A glycine, the one residue with no side chain, leaves an open patch on a strand of this target, an amniote fibronectin type-III domain-containing protein. A nanobody was modelled against that strand and its neighbours. Every structure and every verdict on binding here came from computation, with no experiment behind it.

Target sequence: GYIDRPKGLAFTAVDVDSIKIAWESPQGQVTGYRVTYSTPEDGIQELFPAPDGEDDTAELHGLRPGSEYTVYIVALHNDLESLPLIGTQTTGIHEIMSPGGHDSCSFL

Starting nanobody: QVQLVESGGGLVQAGGSLRLSCAVSGRTSSIGSMGWFRQAPGKEREFVAGIRLDSGKTYVADSAKGRFTISRDNAKNSVYLQMDSLKPEDTALYYCAAFDDDSATGIFTGRGADYWGQGTQVTVSS

In silico complex, binder last:
Amino acid sequence: GYIDRPKGLAFTAVDVDSIKIAWESPQGQVTGYRVTYSTPEDGIQELFPAPDGEDDTAELHGLRPGSEYTVYIVALHNDLESLPLIGTQTTGIHEIMSPGGHDSCSFL
Amino acid sequence: QVQLVESGGGLVQAGGSLRLSCAVSGRTSSIGSMGWFRQAPGKEREFVAGIRLDSGKTYVADSAKGRFTISRDNAKNSVYLQMDSLKPEDTALYYCAAFDDDSATGIFTGRGADYWGQGTQVTVSS
């Protein structure tokens, strides 16, 4: 195709219900990205609003704790799409003992 | 085939600095990226910082942002992690990782790394 996929996917923060991702834009003009993520329990979800061509980070919210997500990043140039850059990351889990629960991933 | 050797770990007081080094040898032509991961006792190994070797683009985990800087020296086949403003929470075994050039799979994940060093201990006392 005309457009290379993004590179360098990193998971820069991992929490119990969110994941921050970062990537490197491919060479050439990019007008936007489509970011999708999935786990068997919830199926495929798409990040909204979609990142624009100048973005190289995003945060995925509303994620299931303790779940392995597959993240797909596709670069867009008008009607052209790259093949996806793919990565997996597992979200953290809550310590169930309430009310003194911790809100970080320090227990995994 | 590819060997990674970390150095520069040690004991330091909170607020101090350390510089970790990772020397790379062997068949290095396929390596596209390198990174640092750490593992504290009882915790899973986590991403700290990474660098794309051709572009120089760097990535730093939020927990280290503003405090840690990854860099490279292609002439010495080495990657460095400058660690400033160290906290007791940074205490861990730090691993260098290398990733073959792979256009389809995201990198900078522990499961994506093709090569690992043996680790260097960093201990930050309060």

Numbering runs sequentially along each chain, without an antibody scheme. At the start, the binder's CDR2 lay across target Gly8, Ala10 and Ala22 to Glu24, while CDR3 reached Gly8, Phe11, Glu68 and Ile86. Each design was made from, and compared with, the best so far, called the baseline. All replacements are in the binder.

## Design 1: R52N

Arg52 in CDR2 formed a salt bridge with target Glu24 and rested against Lys7 and Gly8, close to the like charge of Lys7. Replacing it with asparagine reduced predicted binding. Asn52 kept only a hydrogen bond to Glu24. In this setting, the lost salt bridge and packing probably outweighed any relief from repulsion.

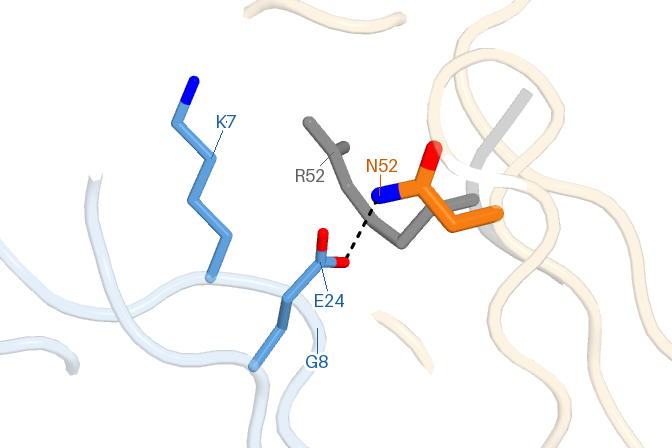
R52N beside target Lys7, Gly8 and Glu24, with the old side chain gray, the new one orange and target residues blue. The close-ups each come from a single predicted structure, whose polar contacts are dashed; the description keeps to bonds found in a majority of the models.

## Design 2: R52N/K57H/F108L

R52N was joined by replacements of Lys57, which touched target Glu24 and paired with Asp56, and of CDR3 Phe108, which covered Gly8 and Ala10. Predicted binding was greatly reduced. The binder could not be placed reliably, so there were no new contacts to read, and no single replacement could be blamed.

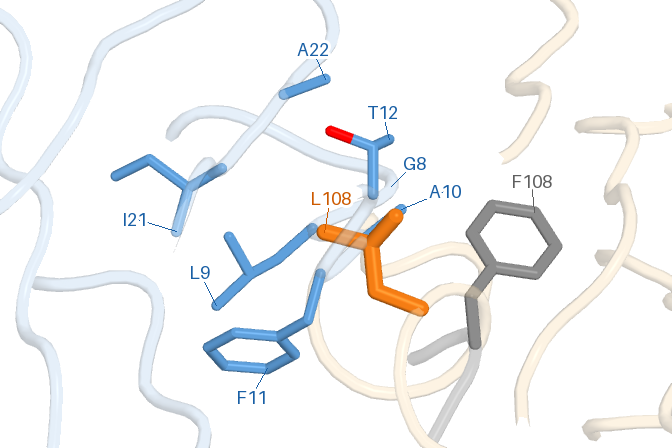
F108L laid onto the earlier pose, near target Gly8 to Thr12, Ile21 and Ala22.

## Design 3: K57H/A104G/I107V

Besides Lys57, with its contacts to target Glu24 and Asp56, this design changed two CDR3 residues. Ala104 had shared a backbone hydrogen bond with target Ile86, and Ile107 had touched Gly8. Predicted binding improved, and all three replacements entered the baseline.

His57 stayed against Glu24 without the salt bridge, Gly104 made no lasting contact, and Val107 now met target Leu9 and Leu85. Binder Thr105 also reached Leu85, and Arg52 bonded to the Lys7 backbone. CDR3 seemed to have settled into a better fit against the leucines, although the credit could not be divided among the replacements.

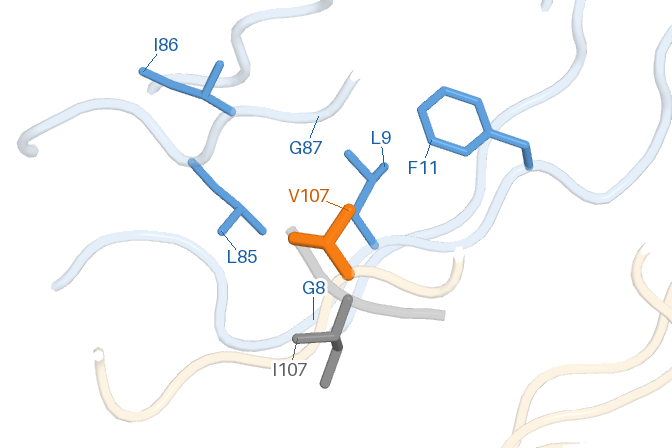
I107V among target Gly8, Leu9, Phe11, Leu85, Ile86 and Gly87.

## Design 4: G110A

Gly110 in CDR3 had no steady contact with the target. Adding a methyl group greatly reduced predicted binding. Ala110 made no steady contact either, but the binder took a different pose. Glycine allows backbone angles that alanine disfavors, and the loop may have needed them.

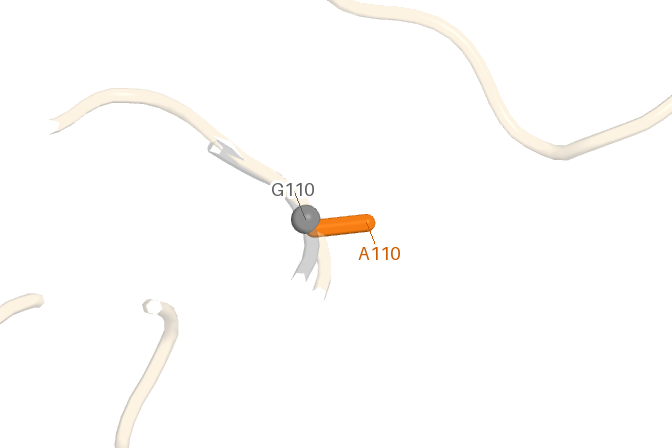
G110A, with the earlier binder superposed on the variant's model and no target residue near enough to draw.

## Design 5: F108I

In the baseline, binder Phe108 lay on target Ala10 and made a backbone hydrogen bond with Leu9. With isoleucine, predicted binding was reduced. Ile108 kept both contacts and added a backbone bond to Phe11. However, framework Phe47 left Ala10, and binder Arg52 and Tyr59 lost bonds to the Lys7 and Glu24 backbones. The flat ring may have supported neighbouring contacts better than a branched chain could.

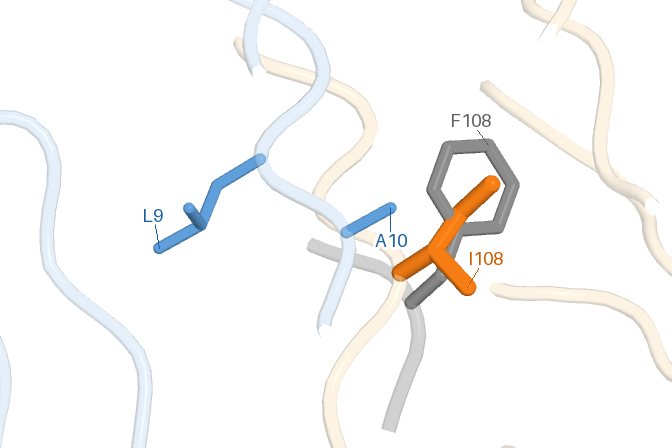
F108I next to target Leu9 and Ala10.

## Design 6: R52G/S103Y/F108A

Binder Arg52 engaged target Lys7 and Glu24, Phe108 engaged Leu9 and Ala10, and CDR3 Ser103 had no regular partner. Together, the replacements left predicted binding greatly reduced. No trustworthy pose emerged. Stripping two large side chains from the interface was a plausible cause, but the new tyrosine could also have contributed.

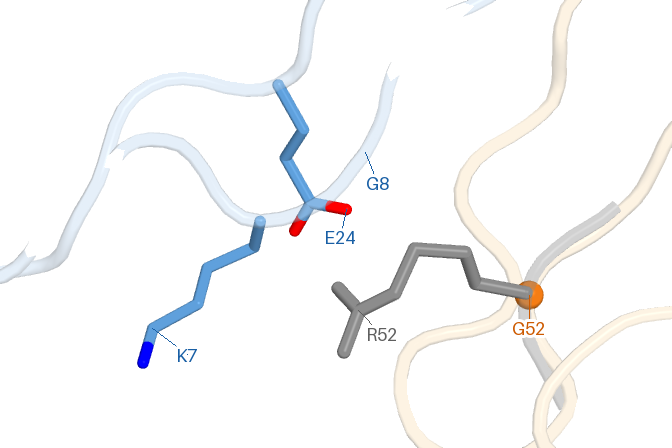
R52G laid onto the earlier pose, near target Lys7, Gly8 and Glu24.

## Design 7: S103N

Ser103, which made no steady target contact, became a slightly larger polar residue. Predicted binding was essentially unchanged, and the baseline stood. Asn103 likewise found no partner. Elsewhere, binder Thr109 gained a hydrogen bond to the target Thr88 backbone while Ser55 lost one to Glu24, changes that may have offset each other.

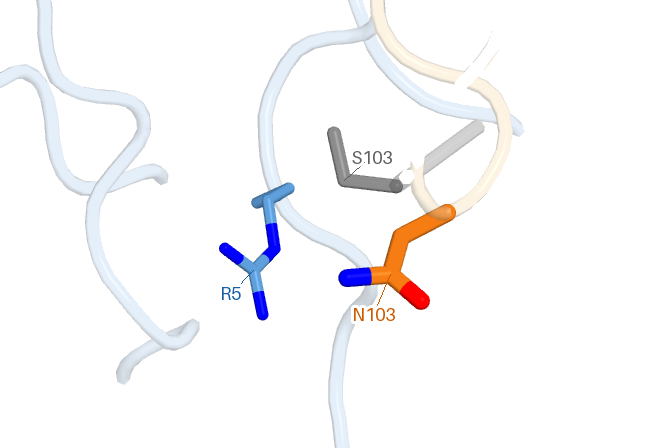
S103N near target Arg5.

## Design 8: Y59G

Binder Tyr59 spread over target Gly8, Ala10, Ala22 and Trp23, and hydrogen bonded to the backbones of Gly8 and Glu24. Removing its side chain greatly reduced predicted binding. The binder adopted another pose, in which Gly59 only grazed target Glu46. The ring had probably anchored the complex by filling the space above the target's small residues.

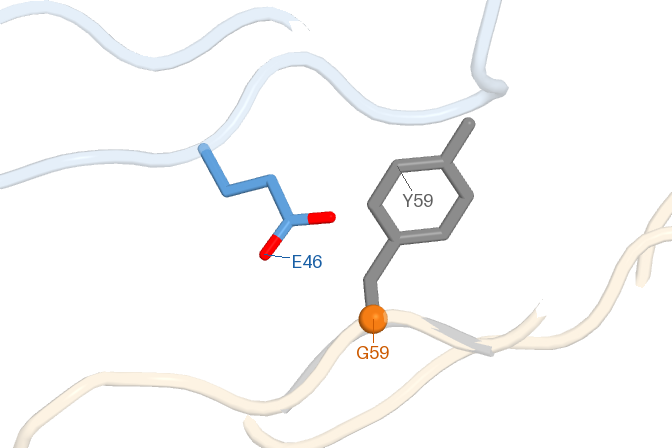
Y59G near target Glu46, with the earlier binder superposed on the variant's model.

## Design 9: S103P

Proline was tried in place of the non-contacting Ser103. This time predicted binding was greatly reduced. Pro103 merely brushed target Arg5, while binder Arg52 lost its bond to the Lys7 backbone and its packing against Glu24, and Tyr59 lost its bond to the Glu24 backbone. Proline restricts the main chain and lacks an amide hydrogen, so it may have distorted CDR3 enough to disturb CDR2.

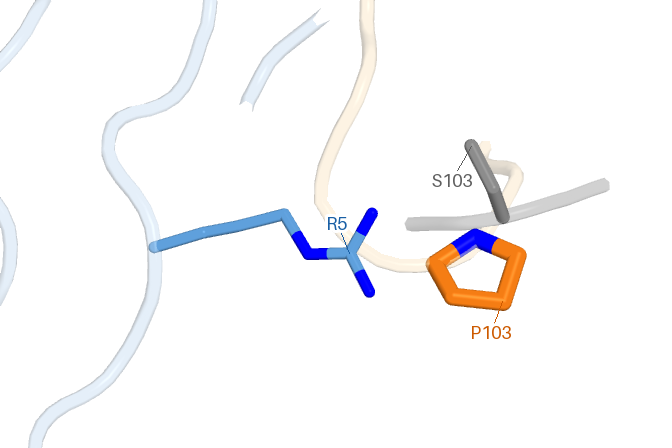
S103P near target Arg5.

## Design 10: T109Q

Thr109 in CDR3 leaned on target Phe11. Glutamine left predicted binding about unchanged and was not kept. Gln109 touched Gly87 instead and bonded to the Thr88 backbone, while binder Thr105 gained a backbone bond with Gly8. The new contacts apparently did no more than make up for the old one.

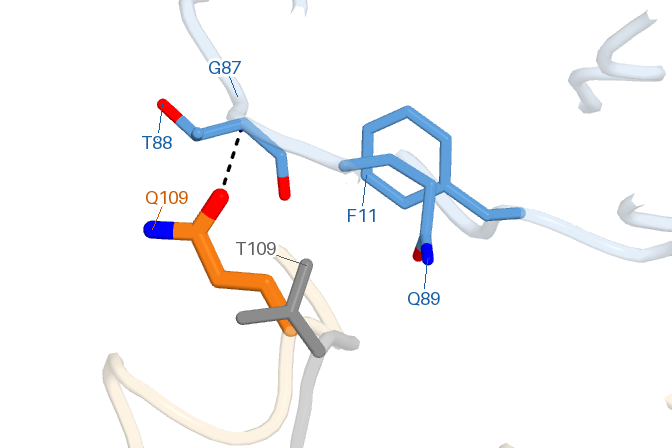
T109Q with target Phe11, Gly87, Thr88 and Gln89.

## Design 11: G106K

Binder Gly106 made a backbone hydrogen bond with target Leu9. Predicted binding was greatly reduced when it became lysine. The model gave no dependable placement. Where main chains approach so closely, a long side chain probably had no room, and its positive charge would also have been near target Lys7.

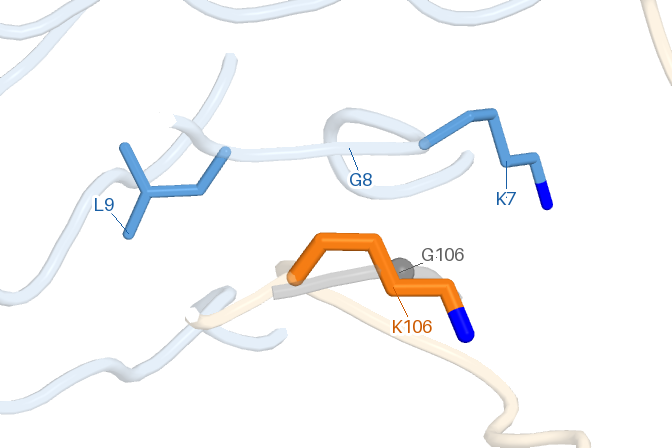
G106K laid onto the earlier pose, near target Lys7, Gly8 and Leu9.

## Design 12: R52N

R52N returned, now on the baseline carrying K57H/A104G/I107V. Here Arg52 touched target Lys7 and Glu24, bonding to the backbone of the first and forming a salt bridge with the second. The replacement improved predicted binding and was carried forward.

Asn52 made just a hydrogen bond to Glu24, exactly as in design 1, so its own contacts did not explain the reversal. Perhaps the resettled CDR3 had made arginine's reach toward Lys7 dispensable. The value of a replacement evidently depended on its background.

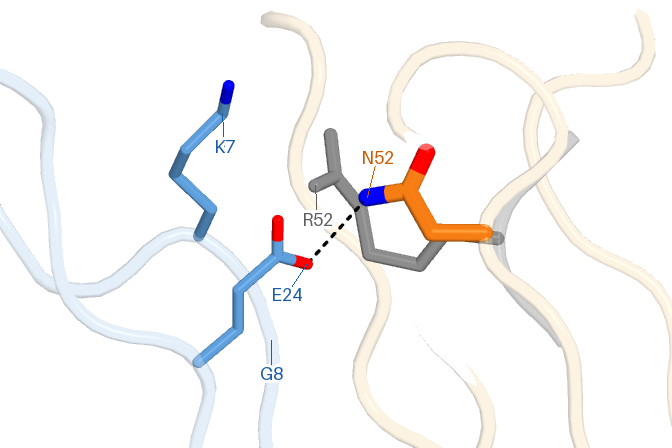
R52N with target Lys7, Gly8 and Glu24.

## Design 13: R111S

Arg111 in CDR3 formed a salt bridge with target Glu68. Shortening it to serine reduced predicted binding. Ser111 only skimmed Thr88. Binder Thr105 and Gly106 lost contacts with target Lys7, though Thr105 gained a backbone bond with Gly8, and framework Asp62 lost its packing against Lys20. The charge pair probably helped hold the loop in position.

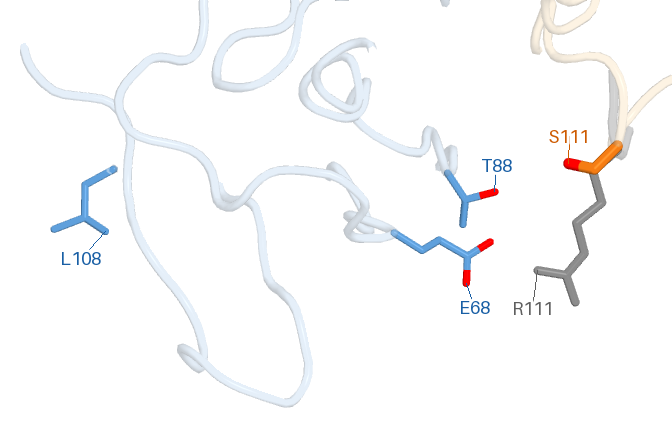
R111S with target Glu68, Thr88 and Leu108.

## Design 14: Y59F

This replacement removed only the hydroxyl of binder Tyr59, the residue that covered target Gly8, Ala10, Ala22 and Trp23 and bonded to the Gly8 and Glu24 backbones. Predicted binding improved, making this the baseline. Phe59 gave up the hydrogen bonds but kept the packing and extended it to Glu24, while binder Thr105 left target Leu85. The ring seemed to be what mattered, and the hydroxyl's bonds may not have repaid the cost of removing it from water.

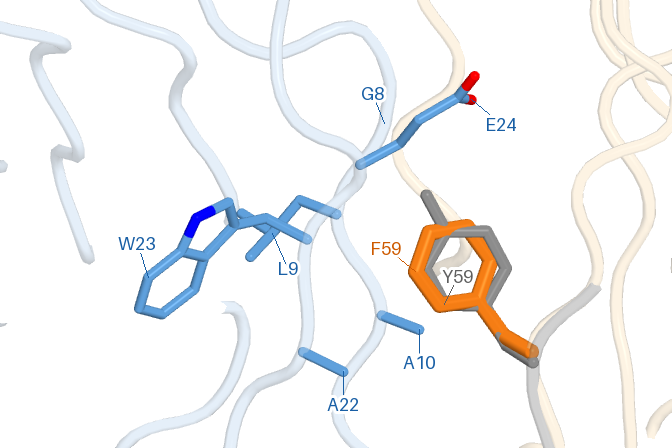
Y59F over target Gly8, Leu9, Ala10 and Ala22 to Glu24.

## Design 15: F59H

Binder Phe59, lying across target Gly8, Ala10 and Ala22 to Glu24, was exchanged for a smaller, more polar ring. The result was reduced predicted binding. His59 bonded to the Gly8 backbone and still touched Ala10, Ala22 and Trp23, but no longer packed against Gly8 or Glu24. Binder Val107 also lost target Leu85. As with tyrosine, hydrogen bonding appeared to be worth less here than broad nonpolar cover.

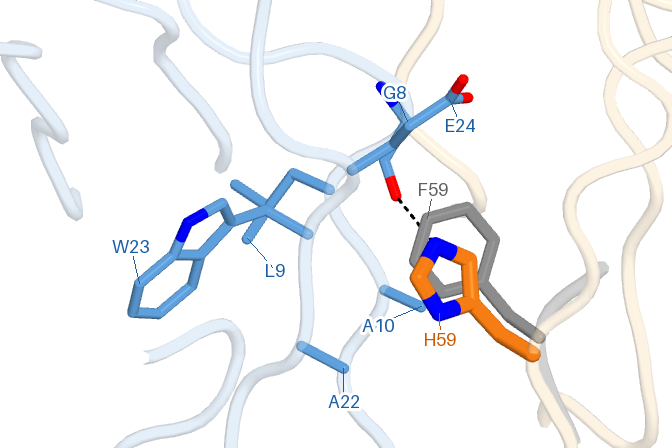
F59H over target Gly8, Leu9, Ala10 and Ala22 to Glu24.

## Design 16: T105G

Thr105 in CDR3 rested against target Lys7. Without its side chain, predicted binding was roughly unchanged, and threonine stayed. Gly105 made no persistent contact, which suggested that touching the flexible lysine had contributed little.

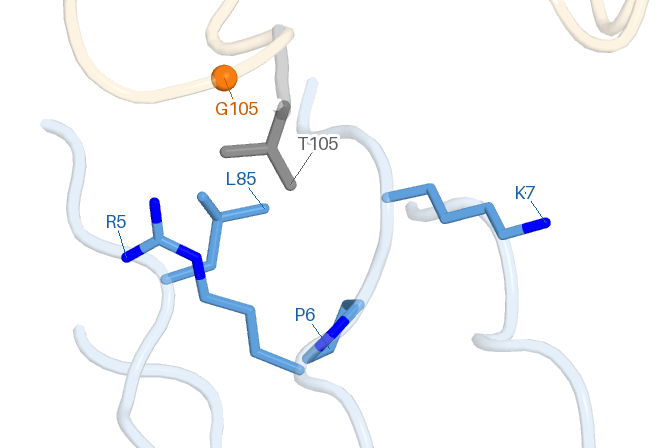
T105G near target Arg5, Pro6, Lys7 and Leu85.

## Design 17: S103M

Ser103, still without a steady partner, was replaced by a long hydrophobic residue. Predicted binding remained largely unchanged, so the baseline was retained. Met103 made only glancing contact with target Arg5. Taken with asparagine and proline, this suggested a position that tolerated different side chains provided its backbone was left free.

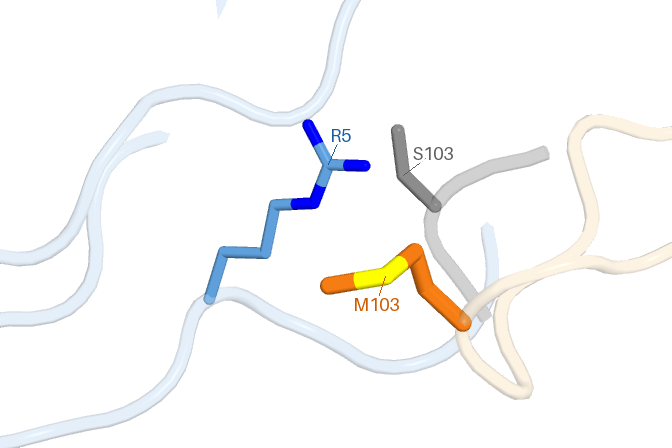
S103M near target Arg5.

## What the predictions favor

The best design was design 14, carrying R52N/K57H/Y59F/A104G/I107V. Its interface was modelled with confidence, and its predicted binding was greatly improved over the start.

Final nanobody: QVQLVESGGGLVQAGGSLRLSCAVSGRTSSIGSMGWFRQAPGKEREFVAGINLDSGHTFVADSAKGRFTISRDNAKNSVYLQMDSLKPEDTALYYCAAFDDDSGTGVFTGRGADYWGQGTQVTVSS

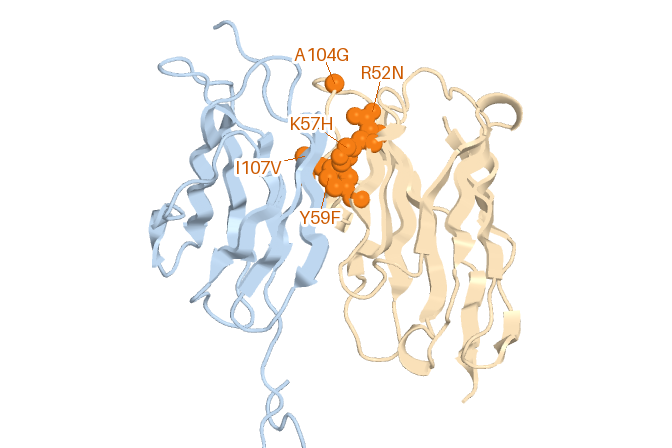
The whole final complex, with the target pale blue, the binder pale orange and side chains that differ from the start as orange spheres.

The predictions favored a nonpolar aromatic ring at binder position 59, covering the patch formed by target Gly8, Ala10, Ala22 and Trp23. Phenylalanine did best, and Phe108 and framework Phe47 also met Ala10. Beside this patch, target Glu24 was served by the polar binder residues Asn52, Ser55 and His57, although asparagine was favored only after K57H/A104G/I107V.

In CDR3, the preferred arrangement had Gly106 and Phe108 bonding backbone to backbone with target Leu9, and a compact hydrophobic Val107 against Leu9, Leu85 and Ile86. Salt bridges flanked the interface, from binder Arg111 to target Glu68 and from binder Asp62, never varied, to target Lys20. Binder positions 103, 105 and 109 offered some latitude.

The predictions argued against adding side chains at binder Gly106 or Gly110, placing proline at 103, giving up the charged reach of Arg111, or trading the phenyl rings at 59 and 108 for smaller groups.